Scientist: The binder covers a helical stretch of the target, with hydrophobic side chains set among acidic ones, and reaches onto neighboring strands and loops. The target is a zinc ribbon domain-containing protein from Clostridium, or possibly one domain of it.

Target sequence: MDFKSEFYKIQEAVESLKDSENKEIIKSLLLLIDNLNDKVEGIQVNVETIQENVEFLDNDISEIQEDLFEEVSIEDLEDIEDDFKEVTCTKCNKPIFIESSALESGISIPCPFCGENIN

Starting sequence of the three-helix, 78-residue minibinder: SRPERRLRRLLIKAYFRLMRLRRAVREGGSREAVEYLRNRVLSILEAIEEYARRNGIPIRRRERILEKSRRVARRLRQ

Modelled complex:
């Protein structure tokens, strides 16, 4: 059902009511509903914009992956897999995969879930 | 060559850092965590450029990878 068609139908019915406090409350509710619909339409536009940006980023990542992994040896991948360590965040108790070099550096490492430093 | 193999491994490591940044953004990671991961991507890209320069390695196609990686890292936002 189309929002505008239903909105105008209800608006017409409300205008035919006798003047009363209840009529004015209903008119105010209609204005609020119309404003909410405007906000929903704005959110739909924002979602479409976000979807376009995600597609652009995904295309860039796919191009990086294609160019990078054109000639990748198993030794290259095995060395990199050994560079990560699983650590449990003491604040939120979620597992986090961190580069061993980052742990060895002593730099503060924020948890991606709660934001608290894990070291 | 050995320096080119090391450069390729550094580029792969940069790619995995970029993927962790993307995952943190997708999972709603904190602003601090996202900024930390972004800086990790940008710093290794700088190190890769320095390594290639010092070892005389031409980075023509790899330059495109570096440029796109920077663009993605900067555009991934919380």

Colleague: Every structure and every effect on binding here comes from a model, with nothing measured in the lab. Each trial is compared with the working design, the best so far.

Scientist: Binder Lys68, in the third helix, lies against target Glu63 and Ile64 and forms a salt bridge with Glu63. What does Lys68 to Leu do?

Colleague: It is predicted to be very harmful, and the model finds no reliable pose. Leucine cannot pair with glutamate, so the lost charge probably matters.

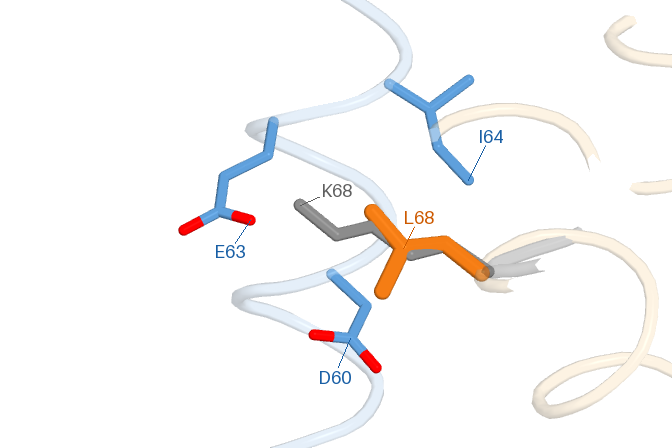
Binder Lys68 to Leu near target Asp60, Glu63 and Ile64, with the old side chain gray, the new one orange and target residues blue. Dashes in these pictures mark polar contacts in a single prediction; only those that persist from model to model count as bonds in the text.

Scientist: What about Leu11 to Gly, Glu32 to Asp and Ala33 to Ser? Leu11 grazes target Leu68, Glu32 grazes target Pro110, and Ala33 rests on Pro110 and Pro112.

Colleague: That variant is far less likely to bind, by the model, and its placement is uncertain. Glycine may loosen the first helix, but no swap is isolated.

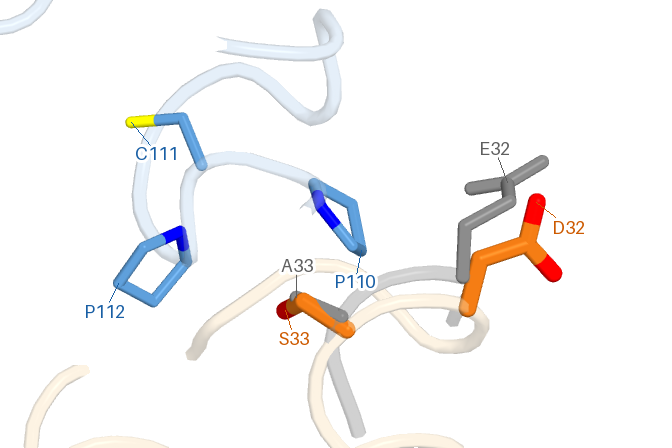
Ala33 to Ser and Glu32 to Asp, overlaid on the earlier pose by target Pro110 and Pro112.

Scientist: Take Leu11 to Met, Gly29 to Ala and Arg40 to Lys. Besides Leu11's light contact, loop residue Gly29 brushes target Pro112, and Arg40 pairs with target Glu99.

Colleague: Predicted binding is much weaker, with no dependable pose. Lysine keeps the charge but has less reach, though either other swap could be responsible.

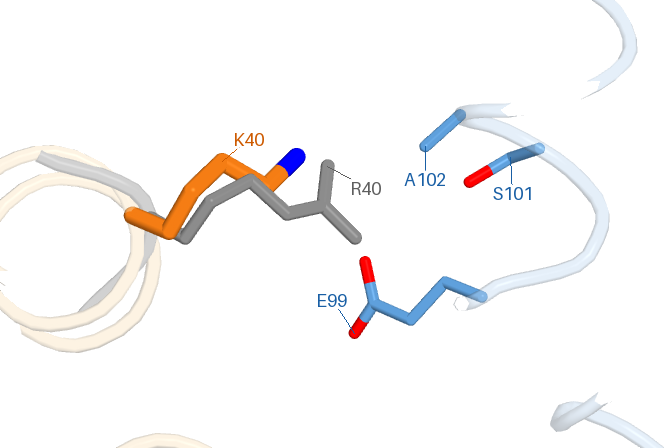
Arg40 to Lys near target Glu99, Ser101 and Ala102.

Scientist: Leu76, near the binder's end, only just reaches target Leu57. And Leu76 to Phe?

Colleague: It is predicted to diminish binding, and the pose becomes doubtful. The ring may fit poorly, but so faint a contact explains little.

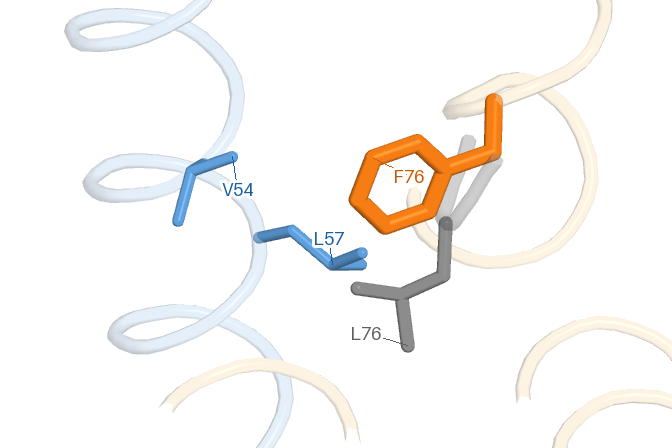
Leu76 to Phe near target Val54 and Leu57.

Scientist: Consider Ile12 to Arg, Tyr15 to Phe and Val72 to Ile. Ile12 nestles against target Leu68, Val72, Asp76 and Ile80. Tyr15 meets target Ile64, Leu68 and Phe69 and hydrogen-bonds to Gln65. The binder's own Val72 covers target Leu57, Asp60 and Ile61.

Colleague: Together they are predicted to be very harmful, leaving no trustworthy pose. Burying arginine among hydrophobic residues could be costly, as could losing tyrosine's hydroxyl.

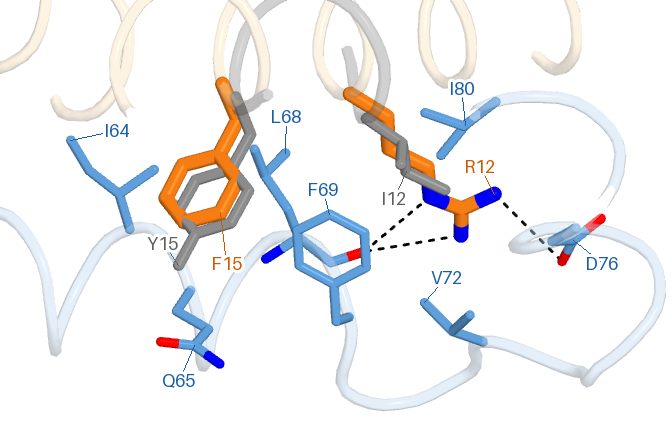
Ile12 to Arg and Tyr15 to Phe near target Gln65, Leu68, Phe69 and Ile80.

Scientist: Back at the light contact with target Leu57, what about Leu76 to Arg?

Colleague: By the model, binding is far less likely, and no pose is convincing. With phenylalanine also disfavored, leucine's size and nonpolar character may both count here.

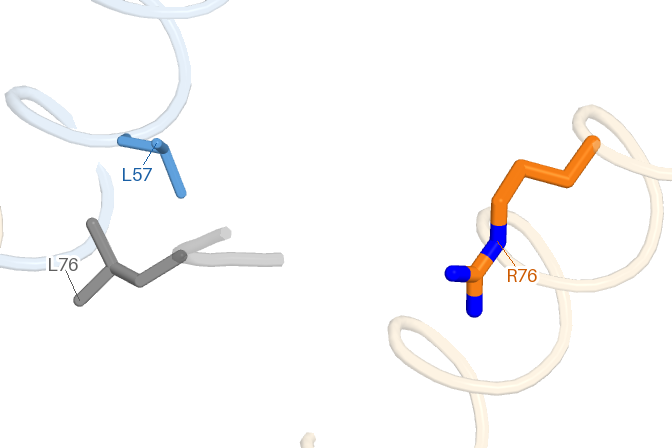
Leu76 to Arg, overlaid on the earlier pose by target Leu57.

Scientist: And Ile12 to Gln alone, in that patch around target Leu68 and Ile80?

Colleague: Binding is predicted to weaken sharply, and the model cannot settle on a pose. A polar amide probably lacks hydrogen-bond partners in this mostly hydrophobic spot.

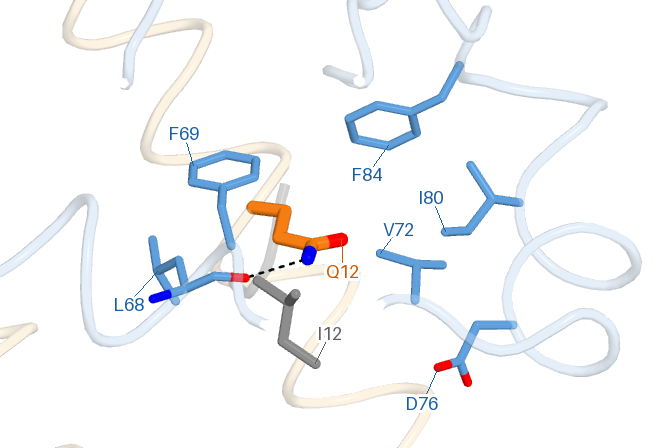
Ile12 to Gln near target Leu68, Val72, Asp76 and Ile80.

Scientist: Now Arg17 to Glu, Glu32 to Lys and Ser69 to Met. Arg17 forms a salt bridge with target Glu99, while Glu32 and Ser69 skim target Pro110 and Ile64, respectively.

Colleague: The set is predicted to be harmless, with no real gain, so the working design stays. Glu17 puts a like charge beside Glu99, but Lys32 rests on Pro110 and hydrogen-bonds to target Asn117, and Met69 presses against Ile64. These effects may cancel.

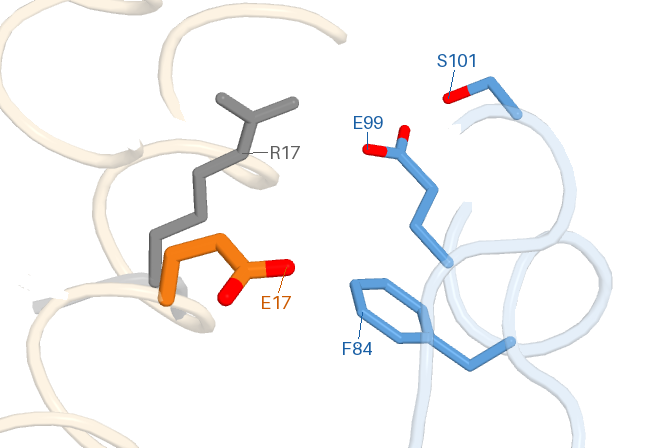
Arg17 to Glu near target Phe84, Glu99 and Ser101.

Scientist: What about Ile12 to Phe, again facing target Leu68, Val72, Asp76 and Ile80?

Colleague: Expect much weaker binding, with an unreliable pose. Being hydrophobic is apparently not enough, since the rigid ring may be too bulky.

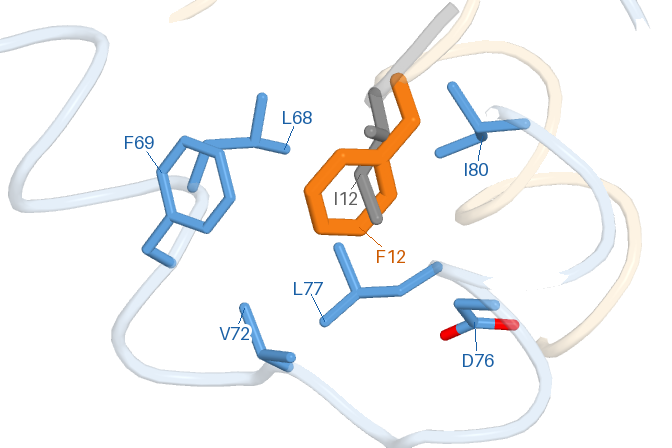
Ile12 to Phe near target Leu68, Phe69, Leu77 and Ile80.

Scientist: Arg20, in the first helix, leans on target Phe84 and Phe97. How does Arg20 to Met fare?

Colleague: It is predicted to be helpful and enters the working design. Met20 settles against target Ile96 and Pro112, where a flexible, uncharged chain plausibly suits the nonpolar surface. Binder Leu18 also picks up target Ile61, though binder Phe16 loses target Ile80.

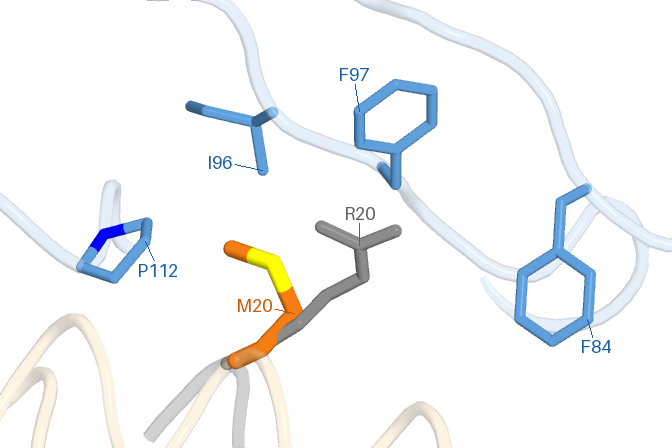
Arg20 to Met near target Phe84, Ile96, Phe97 and Pro112.

Scientist: Next come Ile12 to Leu, Ser30 to Ala and Leu37 to Ser. Ile12 now touches target Val72, Asp76, Leu77 and Ile80, Ser30 grazes target Gly115, and Leu37 lies on target Pro112.

Colleague: This variant is predicted to bind more tightly, and all three carry forward. Leu12 keeps those neighbors and adds target Leu68, Ala30 still grazes Gly115, and Ser37 has no lasting target contact. Leucine's shape may fit better, but the credit cannot be divided.

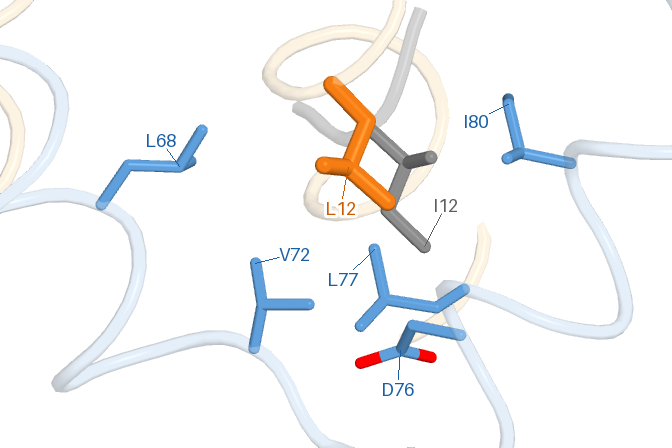
Ile12 to Leu near target Leu68, Val72, Leu77 and Ile80.

Scientist: How about Ala24 to Ser, Ala33 to Ile and Arg75 to Tyr? The old residues sit against target Pro112, Pro110 and Phe56, respectively.

Colleague: They are predicted to diminish binding greatly, and no credible pose emerges. The proline-rich loop may favor small nonpolar neighbors, or the lost positive charge may matter.

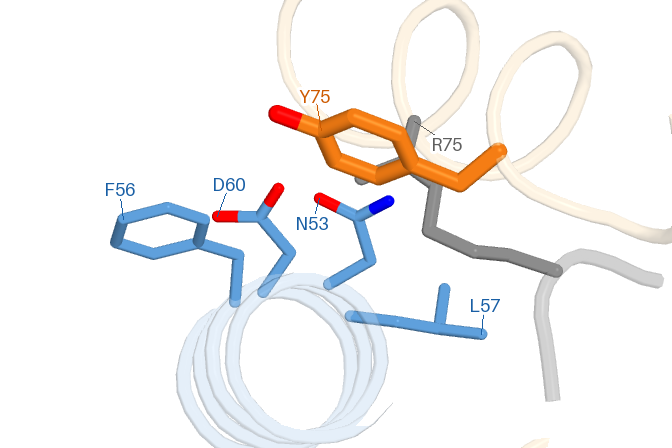
Arg75 to Tyr near target Phe56, Leu57 and Asp60.

Scientist: Consider Arg17 to Asn, Arg22 to Gln and Tyr36 to His. Arg17 pairs with target Glu99. Arg22 pairs with target Asp58 and lies along Leu57 and Ile61. Tyr36 covers target Ile109 and Pro110.

Colleague: The model makes this design far less likely to bind. The pose shifts: Asn17 hardly reaches Glu99, Gln22 trades its salt bridge for hydrogen bonds to Asp58 and Ser62, and His36 keeps only Pro110. Lost charge and thinner packing may both contribute.

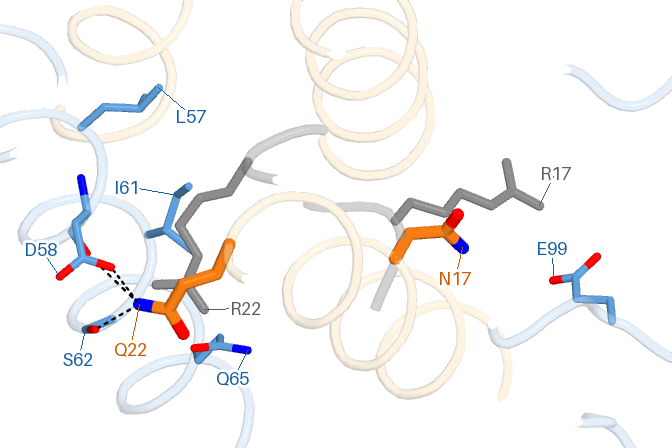
Arg22 to Gln and Arg17 to Asn near target Asp58, Ile61, Ser62 and Glu99.

Scientist: Met20 currently rests on target Pro112. What does Met20 to Ile do?

Colleague: That is predicted to be harmful. Ile20 only brushes target Phe97, and binder Arg23 and Glu27 also lose Pro112. The shorter, branched chain probably lacks methionine's reach.

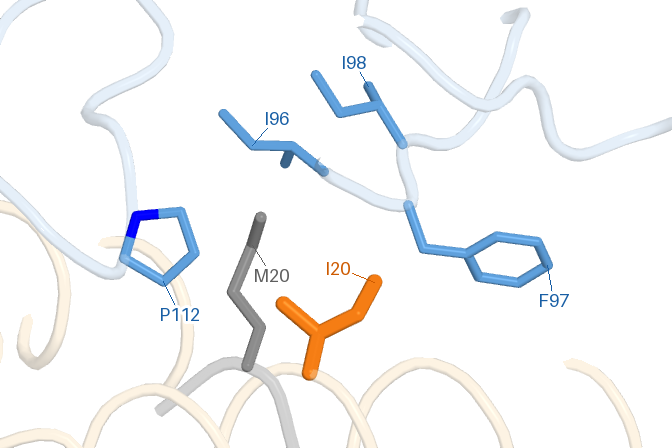
Met20 to Ile near target Ile96, Phe97 and Pro112.

Scientist: Glu32, in the second helix, has only a glancing contact with target Pro110. And Glu32 to Ala?

Colleague: It is predicted to boost binding and joins the working design. Ala32 sits against Pro110, while binder Leu12 shifts from target Leu68 to Phe69. Removing a negative charge near an acidic target may help, as may alanine's preference for helices.

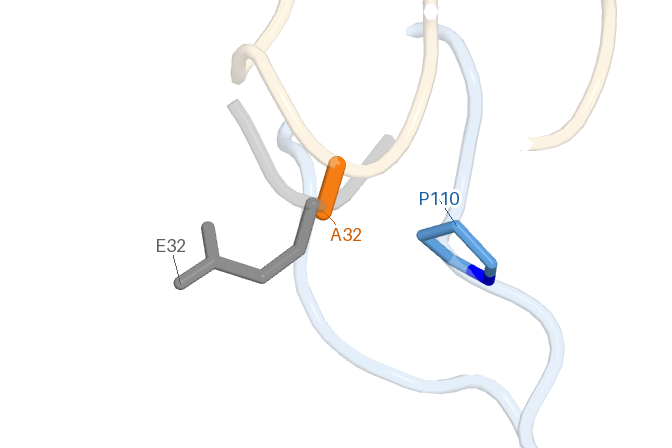
Glu32 to Ala beside target Pro110.

Scientist: Binder Leu21 lies against target Ile61. What about Leu21 to Tyr?

Colleague: The variant is predicted to bind much more weakly. Tyr21 holds no steady target contact, and binder Arg8 and Arg26 lose packing against target Asp76 and Asp58. The large ring probably cannot occupy leucine's place.

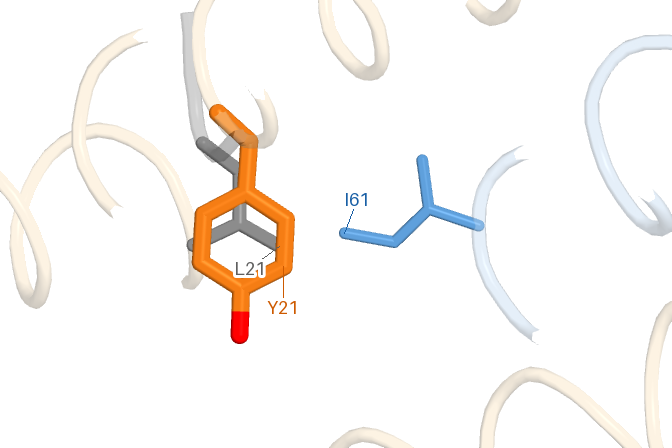
Leu21 to Tyr beside target Ile61.

Scientist: Glu46, in the second helix, makes no regular contact with the target. Does Glu46 to Asp matter?

Colleague: It is predicted to be harmless, leaving binding about the same, and is not kept. Asp46 also stays clear of the target and keeps the charge, which likely explains it.

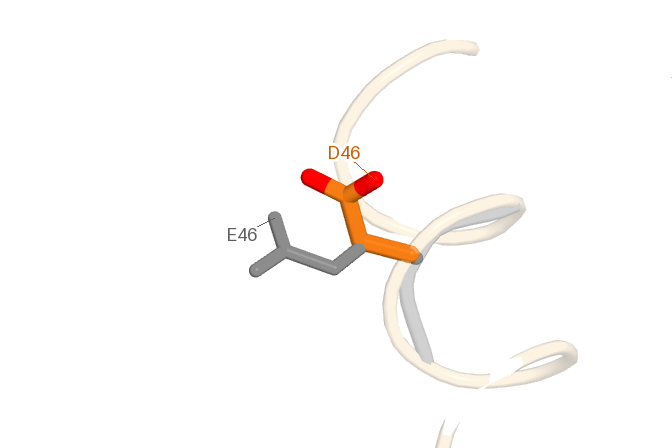
Glu46 to Asp, with no target residue close enough to draw.

Scientist: Take Lys13 to Pro, Leu18 to Gln and Leu76 to Asn. Lys13 touches target Ile80 and pairs with Asp83, Leu18 meets target Ile61, Ile64 and Gln65, and Leu76 rests on target Leu57.

Colleague: The prediction is much weaker binding, with no secure pose. Proline may break the helix and cannot make the salt bridge, while the amides replace hydrophobic contacts. Any could be responsible.

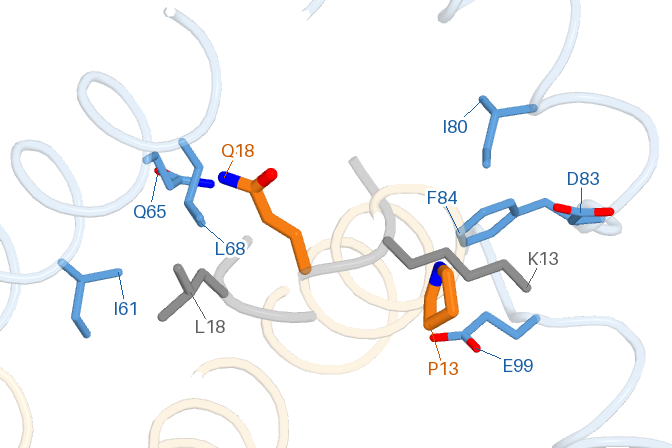
Leu18 to Gln and Lys13 to Pro, overlaid on the earlier pose by target Ile61, Gln65, Ile80 and Asp83.

Scientist: Which design comes out best overall?

Colleague: The one carrying Ile12 to Leu, Arg20 to Met, Ser30 to Ala, Glu32 to Ala and Leu37 to Ser. By the model, it is far more likely to bind than the start, and its interface is confidently predicted.

Final sequence: SRPERRLRRLLLKAYFRLMMLRRAVREGGARAAVEYSRNRVLSILEAIEEYARRNGIPIRRRERILEKSRRVARRLRQ

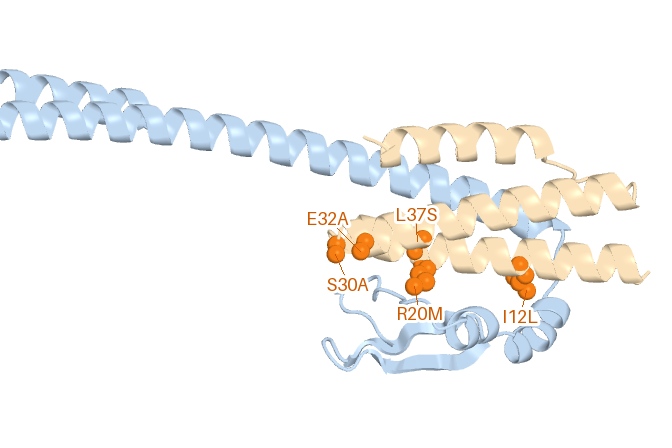
The final complex, with the target pale blue, the binder pale orange and changed side chains as orange spheres.

Scientist: So what does this target want from a binder?

Colleague: The predictions favor medium-sized aliphatic side chains along its hydrophobic stripe: binder Leu12 against target Phe69, Leu77 and Ile80, Leu18 and Leu21 against Ile61, and Leu76 against Leu57. Near the target's strands and proline-rich loop, they favor flexible Met20 and small Ala32.

Positive charges line the rest. Binder Lys68 pairs with target Glu63 and Asp67, and has the clearest support from a single swap. Binder Arg8, Lys13, Arg22 and Arg40 meet target Asp76, Asp83, Asp58 and Glu99, respectively, though none is varied alone.

The predictions argue against aromatic rings at binder positions 12, 21 and 76, polar or charged side chains at 12 and 76, isoleucine in place of Met20, and removing the charge at 68.